Student: The binder covers a surface of a Methanosarcinales NTPase that is rich in loops, with charged side chains set among hydrophobic ones.

The target sequence is: MRARVAITGQPRVGKTTVCKAVIDHLGRSTGGMICSDITEWDSGGGDNKGRRVGFELLDLQTGVKGVLAHIRGDGPRIGKYHVNLHDLDRIGVSAILSVIGTDLIVIDEIAPMELTSQRFIRAVEEALASDMDMLVVIHQRSVHPLAERIRAGFDLITVTFDNRDVIVDEIVGRFESI

The starting minibinder is: MLTEEEIKKLLESEGFKKLLELVKEYGFPPDFISKDLKENSNPDAKYIIESLDKGKYSEEEAREAVDDFLDENYIR

Predicted starting complex, target first:
Amino acid sequence: MRARVAITGQPRVGKTTVCKAVIDHLGRSTGGMICSDITEWDSGGGDNKGRRVGFELLDLQTGVKGVLAHIRGDGPRIGKYHVNLHDLDRIGVSAILSVIGTDLIVIDEIAPMELTSQRFIRAVEEALASDMDMLVVIHQRSVHPLAERIRAGFDLITVTFDNRDVIVDEIVGRFESI
Amino acid sequence: MLTEEEIKKLLESEGFKKLLELVKEYGFPPDFISKDLKENSNPDAKYIIESLDKGKYSEEEAREAVDDFLDENYIR
């Protein structure tokens, strides 16, 4: 029986950190994509804290990186960011579809930015139609039909500030208790 | 801690209607913020609604304020 777990939770709770920890714990051959913040440091006076200017894609199999979204772009707008459809459709979609030789598909995150791409949606639908084990991070509030399908069909686990230090073992257990 | 009546007033306000219009592209449900208000888990949620309701912002300022709020609380 295949295992399919969806991680959700509020922003900044550590969903990607939990996702990465589960991957490391399982030690499986893993395909798919992970996203991370892009931060710039302001060299001006006053408040010198770094700020998020975008999101980076990583293909987990190949290590190829791209831009998911950035404040200085020209693709579909989500908040202050513009989605980089060229990189999402080239790098992200390839990462999801190129699963020969892997035991686990990881998708971080199925969220409004990624859902602007029809090719991304179709790639996820192909993964769902497979027999592969899957670990996905799903946006907490999106009502997109794909997001709702995943919440309904996957073993849905909410990461909270209270449980994030211990939830990795529970999630790993869902994949190991076949 | 907000009462149920206070939450209802916030969700019926013009400020909340403006917020919903500004976040339309995200595909959120119409009451996406209700849980946060009930749990008082995000104090900025009440603040942004009230600020929009009071007309504190020009149209451009409202867009920027909502974008910052979403970036910190809802974007991913």
């Amino acid at each position: 029986m295949r295992a399919r777990v969806a991680i959700t939770g509020q922003p900044r709770v550590g969903k990607t950190t939990v996702c990465k920890a589960v991957i490391d714990h399982l030690g499986r051959s893993t395909g798919g994509m992970i996203c991370s913040d892009i931060t710039e440091w302001d060299s001006g006076g006053g408040d010198n804290k770094g700020r998020r200017v975008g999101f980076e894609l990583l293909d987990l199999q190949t290590g190829v990186k791209g831009v998911l979204a950035h404040i200085r772009g020209d693709g579909p707008r989500i908040g202050k960011y513009h989605v980089n459809l060229h990189d999402l459709d080239r790098i992200g979609v390839s990462a999801i579809l190129s699963v020969i030789g892997t035991d686990l598909i990881v998708i971080d995150e199925i969220a409004p930015m990624e859902l602007t791409s029809q090719r991304f949606i179709r790639a996820v639908e192909e993964a769902l139609a497979s027999d592969m084990d899957m670990l996905v991070v799903i946006h907490q509030r999106s009502v997109h039909p794909l997001a709702e399908r995943i919440r309904a069909g996957f073993d849905l686990i909410t990461v909270t500030f209270d449980n994030r230090d211990v939830i990795v073992d529970e999630i790993v257990g869902r994949f190991e208790s076949i | 801690m907000l009462t149920e009546e206070e939450i209802k007033k916030l969700l019926e306000s013009e400020g909340f209607k403006k917020l919903l219009e500004l976040v339309k592209e995200y595909g959120f449900p119409p009451d996406f913020i209700s849980k946060d208000l009930k749990e008082n888990s995000n104090p900025d949620a009440k603040y942004i609604i009230e600020s929009l309701d009071k007309g504190k912002y020009s149209e451009e300022e409202a867009r920027e304020a909502v974008d910052d709020f979403l970036d910190e609380n809802y974007i991913r």

How do they meet?

Tutor: Largely through the binder's last helix and tail, with further contacts from its second and third helices. All structures and binding effects here are computed predictions, not measurements. Each design is compared with the baseline, the best design so far.

Student: What does R76Y do at the binder's C-terminus?

Tutor: It gives a predicted loss. Binder Arg76 forms salt bridges with target Glu109 and Glu114. Tyrosine touches more hydrophobic residues and hydrogen-bonds to Glu114, but apparently that cannot replace the charge pairing.

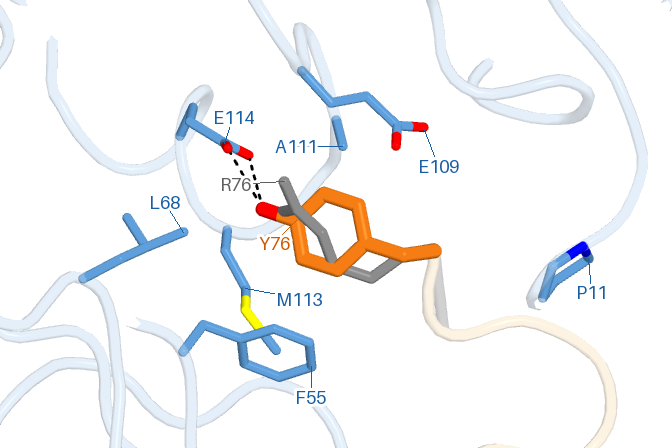
R76Y near target Phe55, Glu109 and Glu114, with the old side chain gray, the new one orange and target residues blue. Throughout, dashed lines are the polar contacts of just the one model drawn; the discussion ignores those that don't recur across predictions.

Student: And Y74Q with R76H?

Tutor: Computed binding goes down sharply, and no reliable pose emerges. In the baseline, Tyr74 in the last helix rests against target Arg141. Losing that ring, the arginine's charge or both could be responsible.

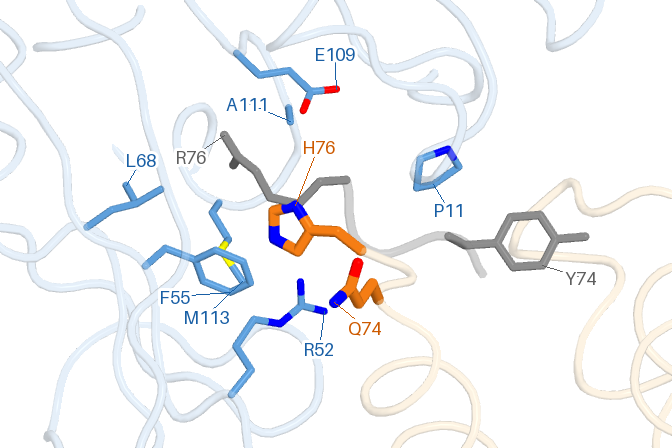
Y74Q and R76H near target Pro11, Phe55 and Glu109.

Student: What about D71Y, in the last helix?

Tutor: The predicted effect is strongly negative. Binder Asp71 forms salt bridges with target Arg52 and Lys80 and a hydrogen bond with Tyr81. The variant cannot be placed with confidence, suggesting that a bulky neutral ring suits this basic patch poorly.

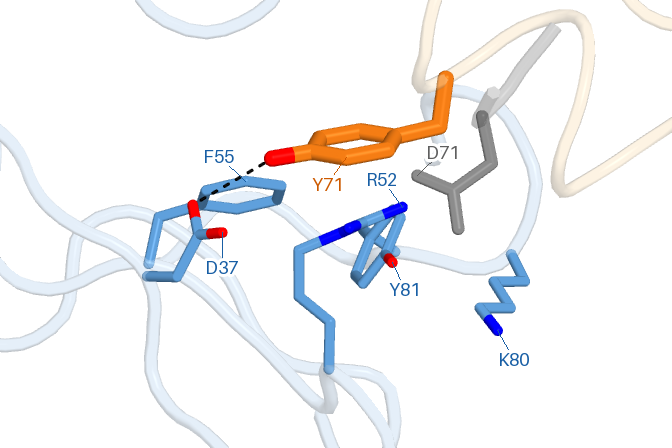
D71Y near target Arg52, Lys80 and Tyr81.

Student: How do E72L and I75T fare together?

Tutor: The design underperforms in silico. Binder Glu72 has a backbone hydrogen bond with target Arg12, whereas leucine only grazes Pro11. In the tail, Ile75 lies against target Ile78, Tyr81 and Met113, while the smaller, more polar threonine meets Phe55 and Tyr81. Either substitution could account for the loss.

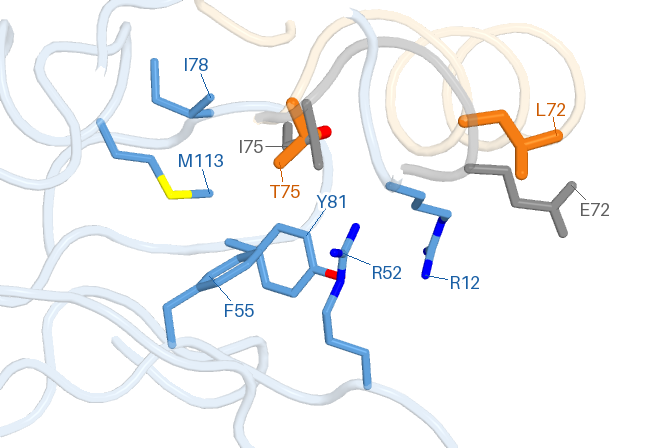
E72L and I75T near target Arg12, Ile78, Tyr81 and Met113.

Student: And I75R alone?

Tutor: That brings a large predicted loss, with no dependable pose. The hydrophobic patch that holds isoleucine probably cannot accommodate a long, charged side chain.

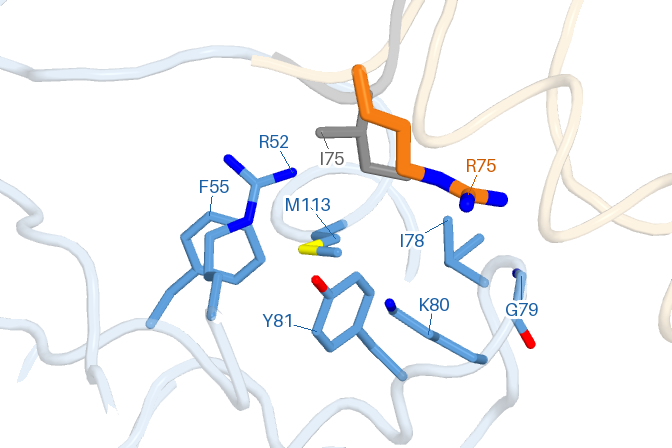
I75R near target Ile78, Tyr81 and Met113.

Student: What happens with R76S?

Tutor: It is expected to reduce affinity. Serine keeps the backbone hydrogen bond with target Lys15, but gives up the glutamate salt bridges and the packing against target Phe55.

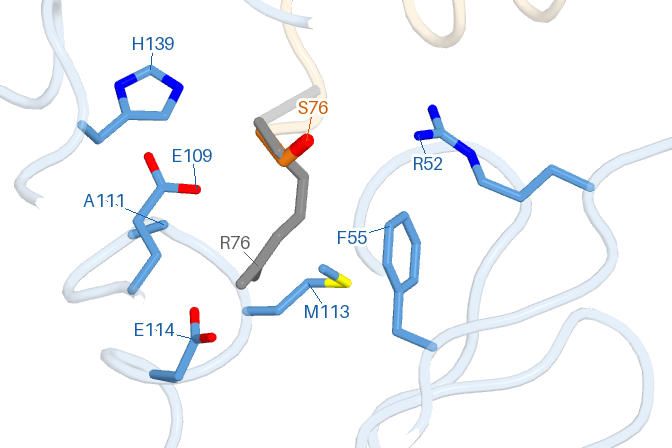
R76S near target Phe55, Glu109 and Glu114.

Student: And R76M?

Tutor: Computed binding falls steeply, and the pose is uncertain. Methionine offers much of arginine's length without its charge, so reach alone seems insufficient beside the target's glutamates.

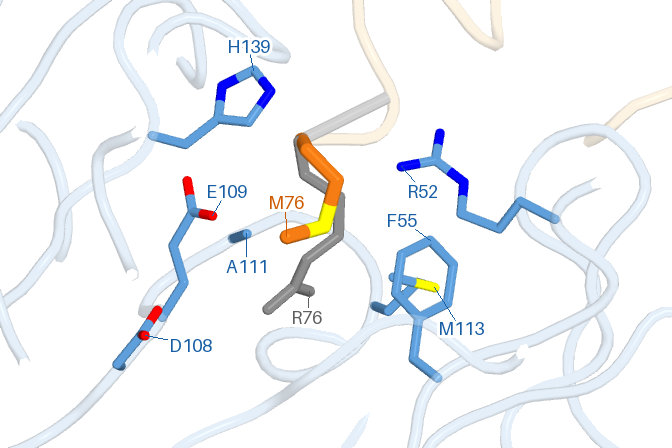
R76M near target Phe55, Glu109 and Met113.

Student: What about E12S with D31E?

Tutor: The predicted effect is neutral, so the starting design remains the baseline. These positions, in the binder's first and third helices, make no consistent target contact before or after.

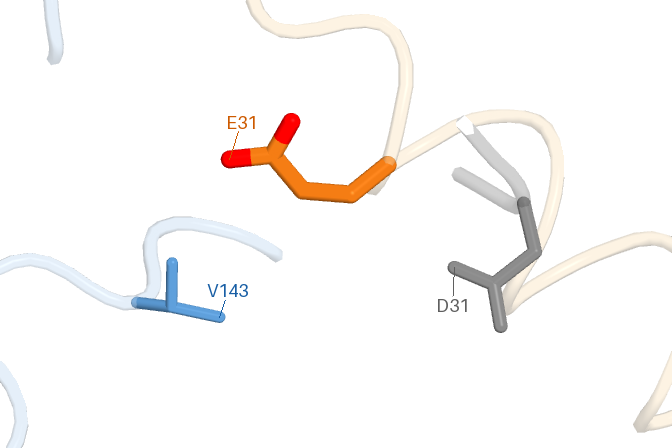
D31E near target Val143, with the old binder overlaid on the new pose.

Student: What does Y26A do in the second helix?

Tutor: It produces a large predicted gain and becomes the baseline. Binder Tyr26 leans on target Gly79, whereas Ala26 forms a backbone-to-backbone hydrogen bond with it. Removing the ring plausibly lets the two main chains approach closely enough to pair.

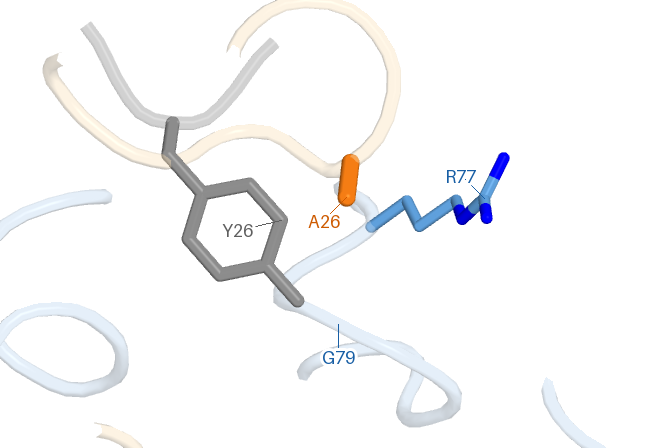
Y26A near target Arg77 and Gly79, with the old binder overlaid on the new pose.

Student: How does R76V fare on that baseline?

Tutor: It underperforms badly in silico. Valine touches target Pro11 and Phe55 but loses the glutamate salt bridges and the Lys15 hydrogen bond. A new salt bridge between binder Asp68 and target Lys80 evidently does not compensate.

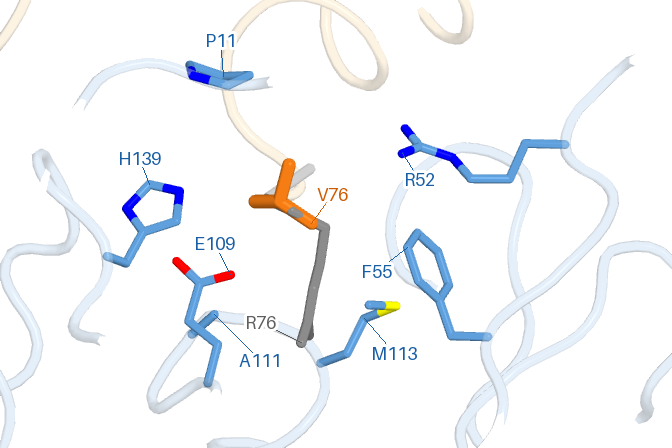
R76V near target Pro11, Phe55 and Glu109.

Student: And D36S, in the third helix?

Tutor: Computed binding is about level, and the baseline stays. Binder Asp36 packs against target Arg141 and forms a salt bridge with it, while serine scarcely reaches it. That charge pair appears dispensable.

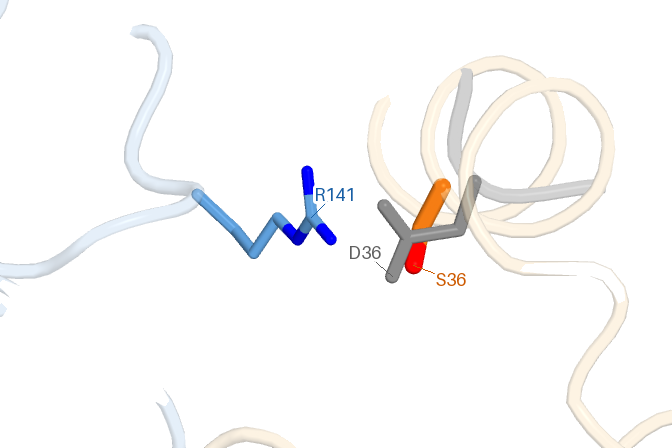
D36S beside target Arg141.

Student: What about F32I, in the same helix?

Tutor: It outperforms the baseline in silico and is carried forward with Y26A. Binder Phe32 contacts target His139 and Arg141, while isoleucine contacts Arg141 and Ser142. The smaller, branched side chain may fit this target loop more comfortably.

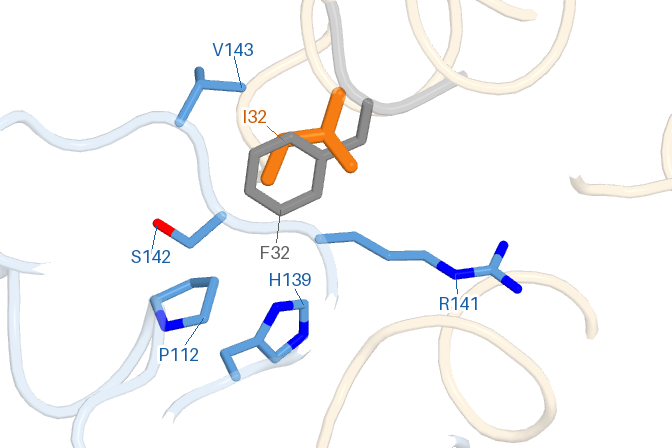
F32I near target His139, Arg141 and Ser142.

Student: And F28Y, in the loop before that helix?

Tutor: The predicted effect is negative. Both rings sit against target Ile78 and Pro112, and tyrosine adds a hydrogen bond to His139, so the contacts alone do not explain it. Perhaps taking the hydroxyl out of water costs more than the bond returns.

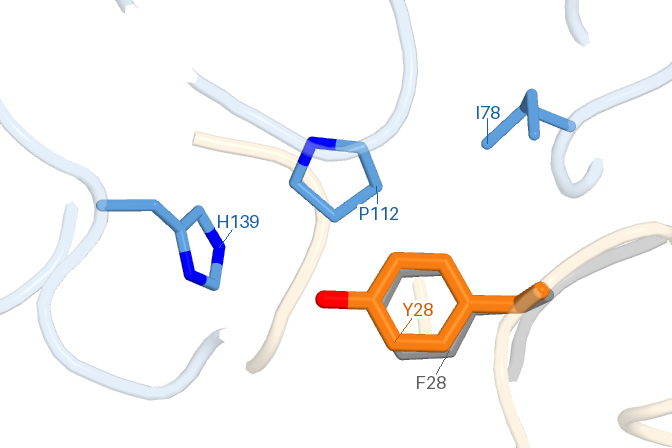
F28Y near target Ile78, Pro112 and His139.

Student: What comes of Y74D with R76S?

Tutor: A large predicted loss, without a trustworthy pose. The design removes both the ring beside target Arg141 and the charge facing the glutamates. R76S alone is unfavorable on an earlier baseline, so Y74D may add to the damage, but its share is not isolated.

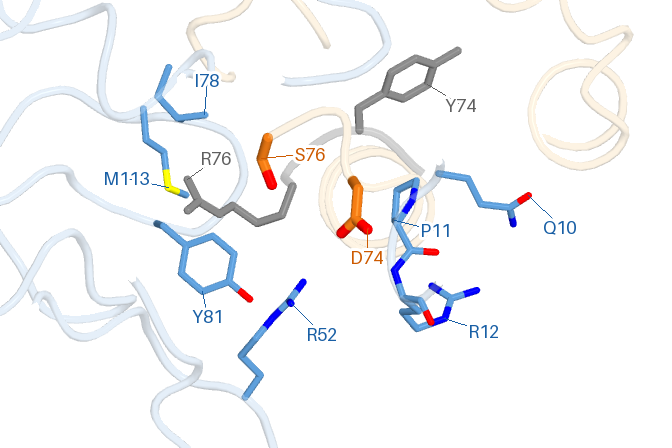
Y74D and R76S overlaid on the earlier design's pose, near target Pro11, Arg12 and Arg52.

Student: And Y74F by itself?

Tutor: Predicted affinity is essentially unchanged, and tyrosine stays. Phenylalanine preserves the backbone hydrogen bond with target His139 and the packing against Arg141, so the hydroxyl seems to contribute little.

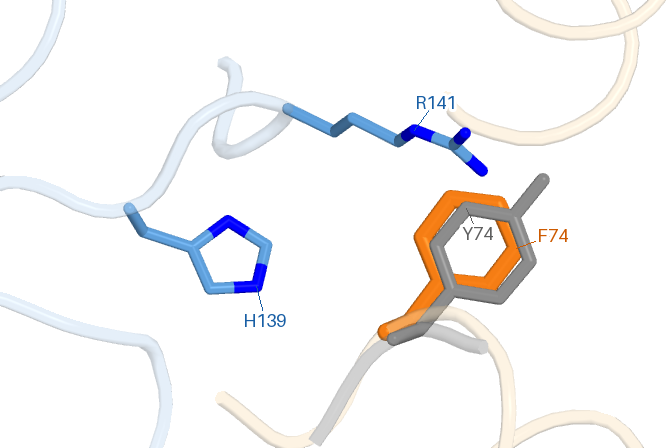
Y74F near target His139 and Arg141.

Student: How about D36Y?

Tutor: Computed binding goes down. Tyrosine still touches target Arg141, without the salt bridge. Binder Ile32 also loses its contacts with Arg141 and Ser142, although binder Pro29 gains one with target Val143. Since serine is tolerated here, bulk disturbing the neighboring packing is a likelier cause than lost charge.

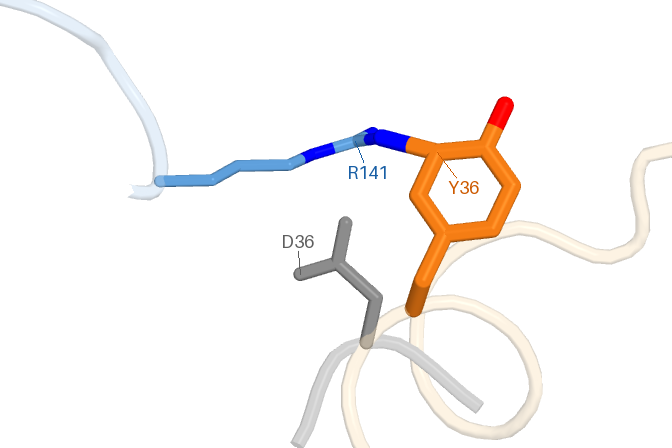
D36Y beside target Arg141.

Student: What do F16R and E61S do together?

Tutor: They make no appreciable predicted difference and are not kept. Whether old or new, these residues in the binder's second and last helices have no stable contact with the target.

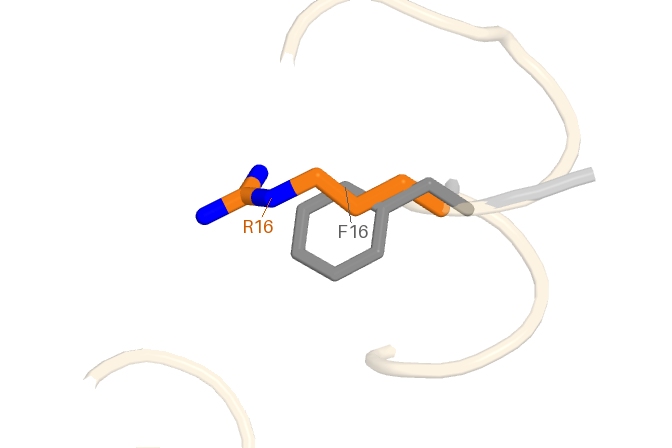
F16R, with no target residue close enough to be drawn.

Student: And S41G with N73L?

Tutor: The pair is expected to enhance affinity and joins the baseline. Binder Ser41, in a loop, has a backbone hydrogen bond with target Arg141 that glycine lacks. In the last helix, Leu73 only brushes target Pro11, as asparagine does. Elsewhere, binder Lys35 gains a salt bridge with target Glu148, while binder Tyr74 and Ile75 lose packing against target Arg141 and Phe55, respectively. The binder may settle a little differently, but neither substitution can be credited alone.

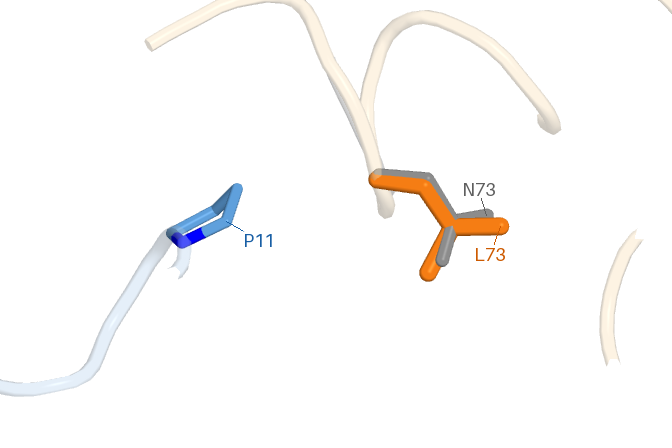
N73L beside target Pro11.

Student: Which design is best overall?

Tutor: The one carrying Y26A, F32I, S41G and N73L. It far outperforms the start in silico, and its interface is predicted with confidence.

Its sequence is: MLTEEEIKKLLESEGFKKLLELVKEAGFPPDIISKDLKENGNPDAKYIIESLDKGKYSEEEAREAVDDFLDELYIR

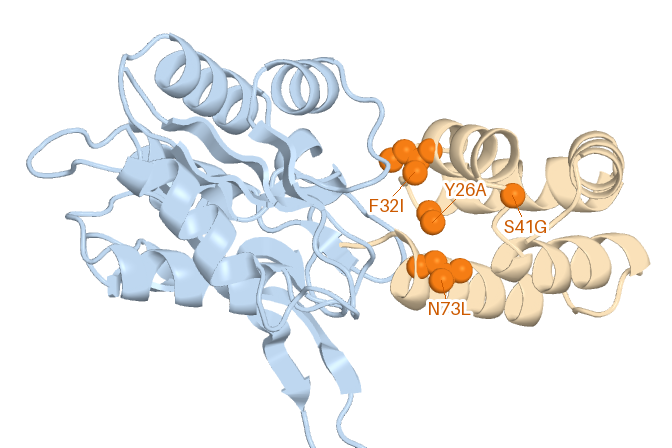
The final complex, with the target pale blue, the binder pale orange and side chains that differ from the start as orange spheres.

Student: So what does this target want from a binder?

Tutor: The predictions favor three anchors near the binder's C-terminus. Acidic Asp71 pairs with target Arg52 and Lys80, hydrophobic Ile75 sits against target Ile78, Tyr81 and Met113, and long, positive Arg76 reaches target Glu109 and Glu114.

Elsewhere on the binder, they favor a small residue at 26, whose backbone can pair with target Gly79, along with phenylalanine at 28, isoleucine at 32, and Gly41 together with Leu73. Either tyrosine or phenylalanine serves at 74, and either aspartate or serine at 36.

They disfavor replacing Arg76, putting arginine at 75, or introducing tyrosine at 28, 36 or 71. Extra contacts alone do not ensure a predicted gain, so the better prospect is to keep the anchors and refine the fit around them.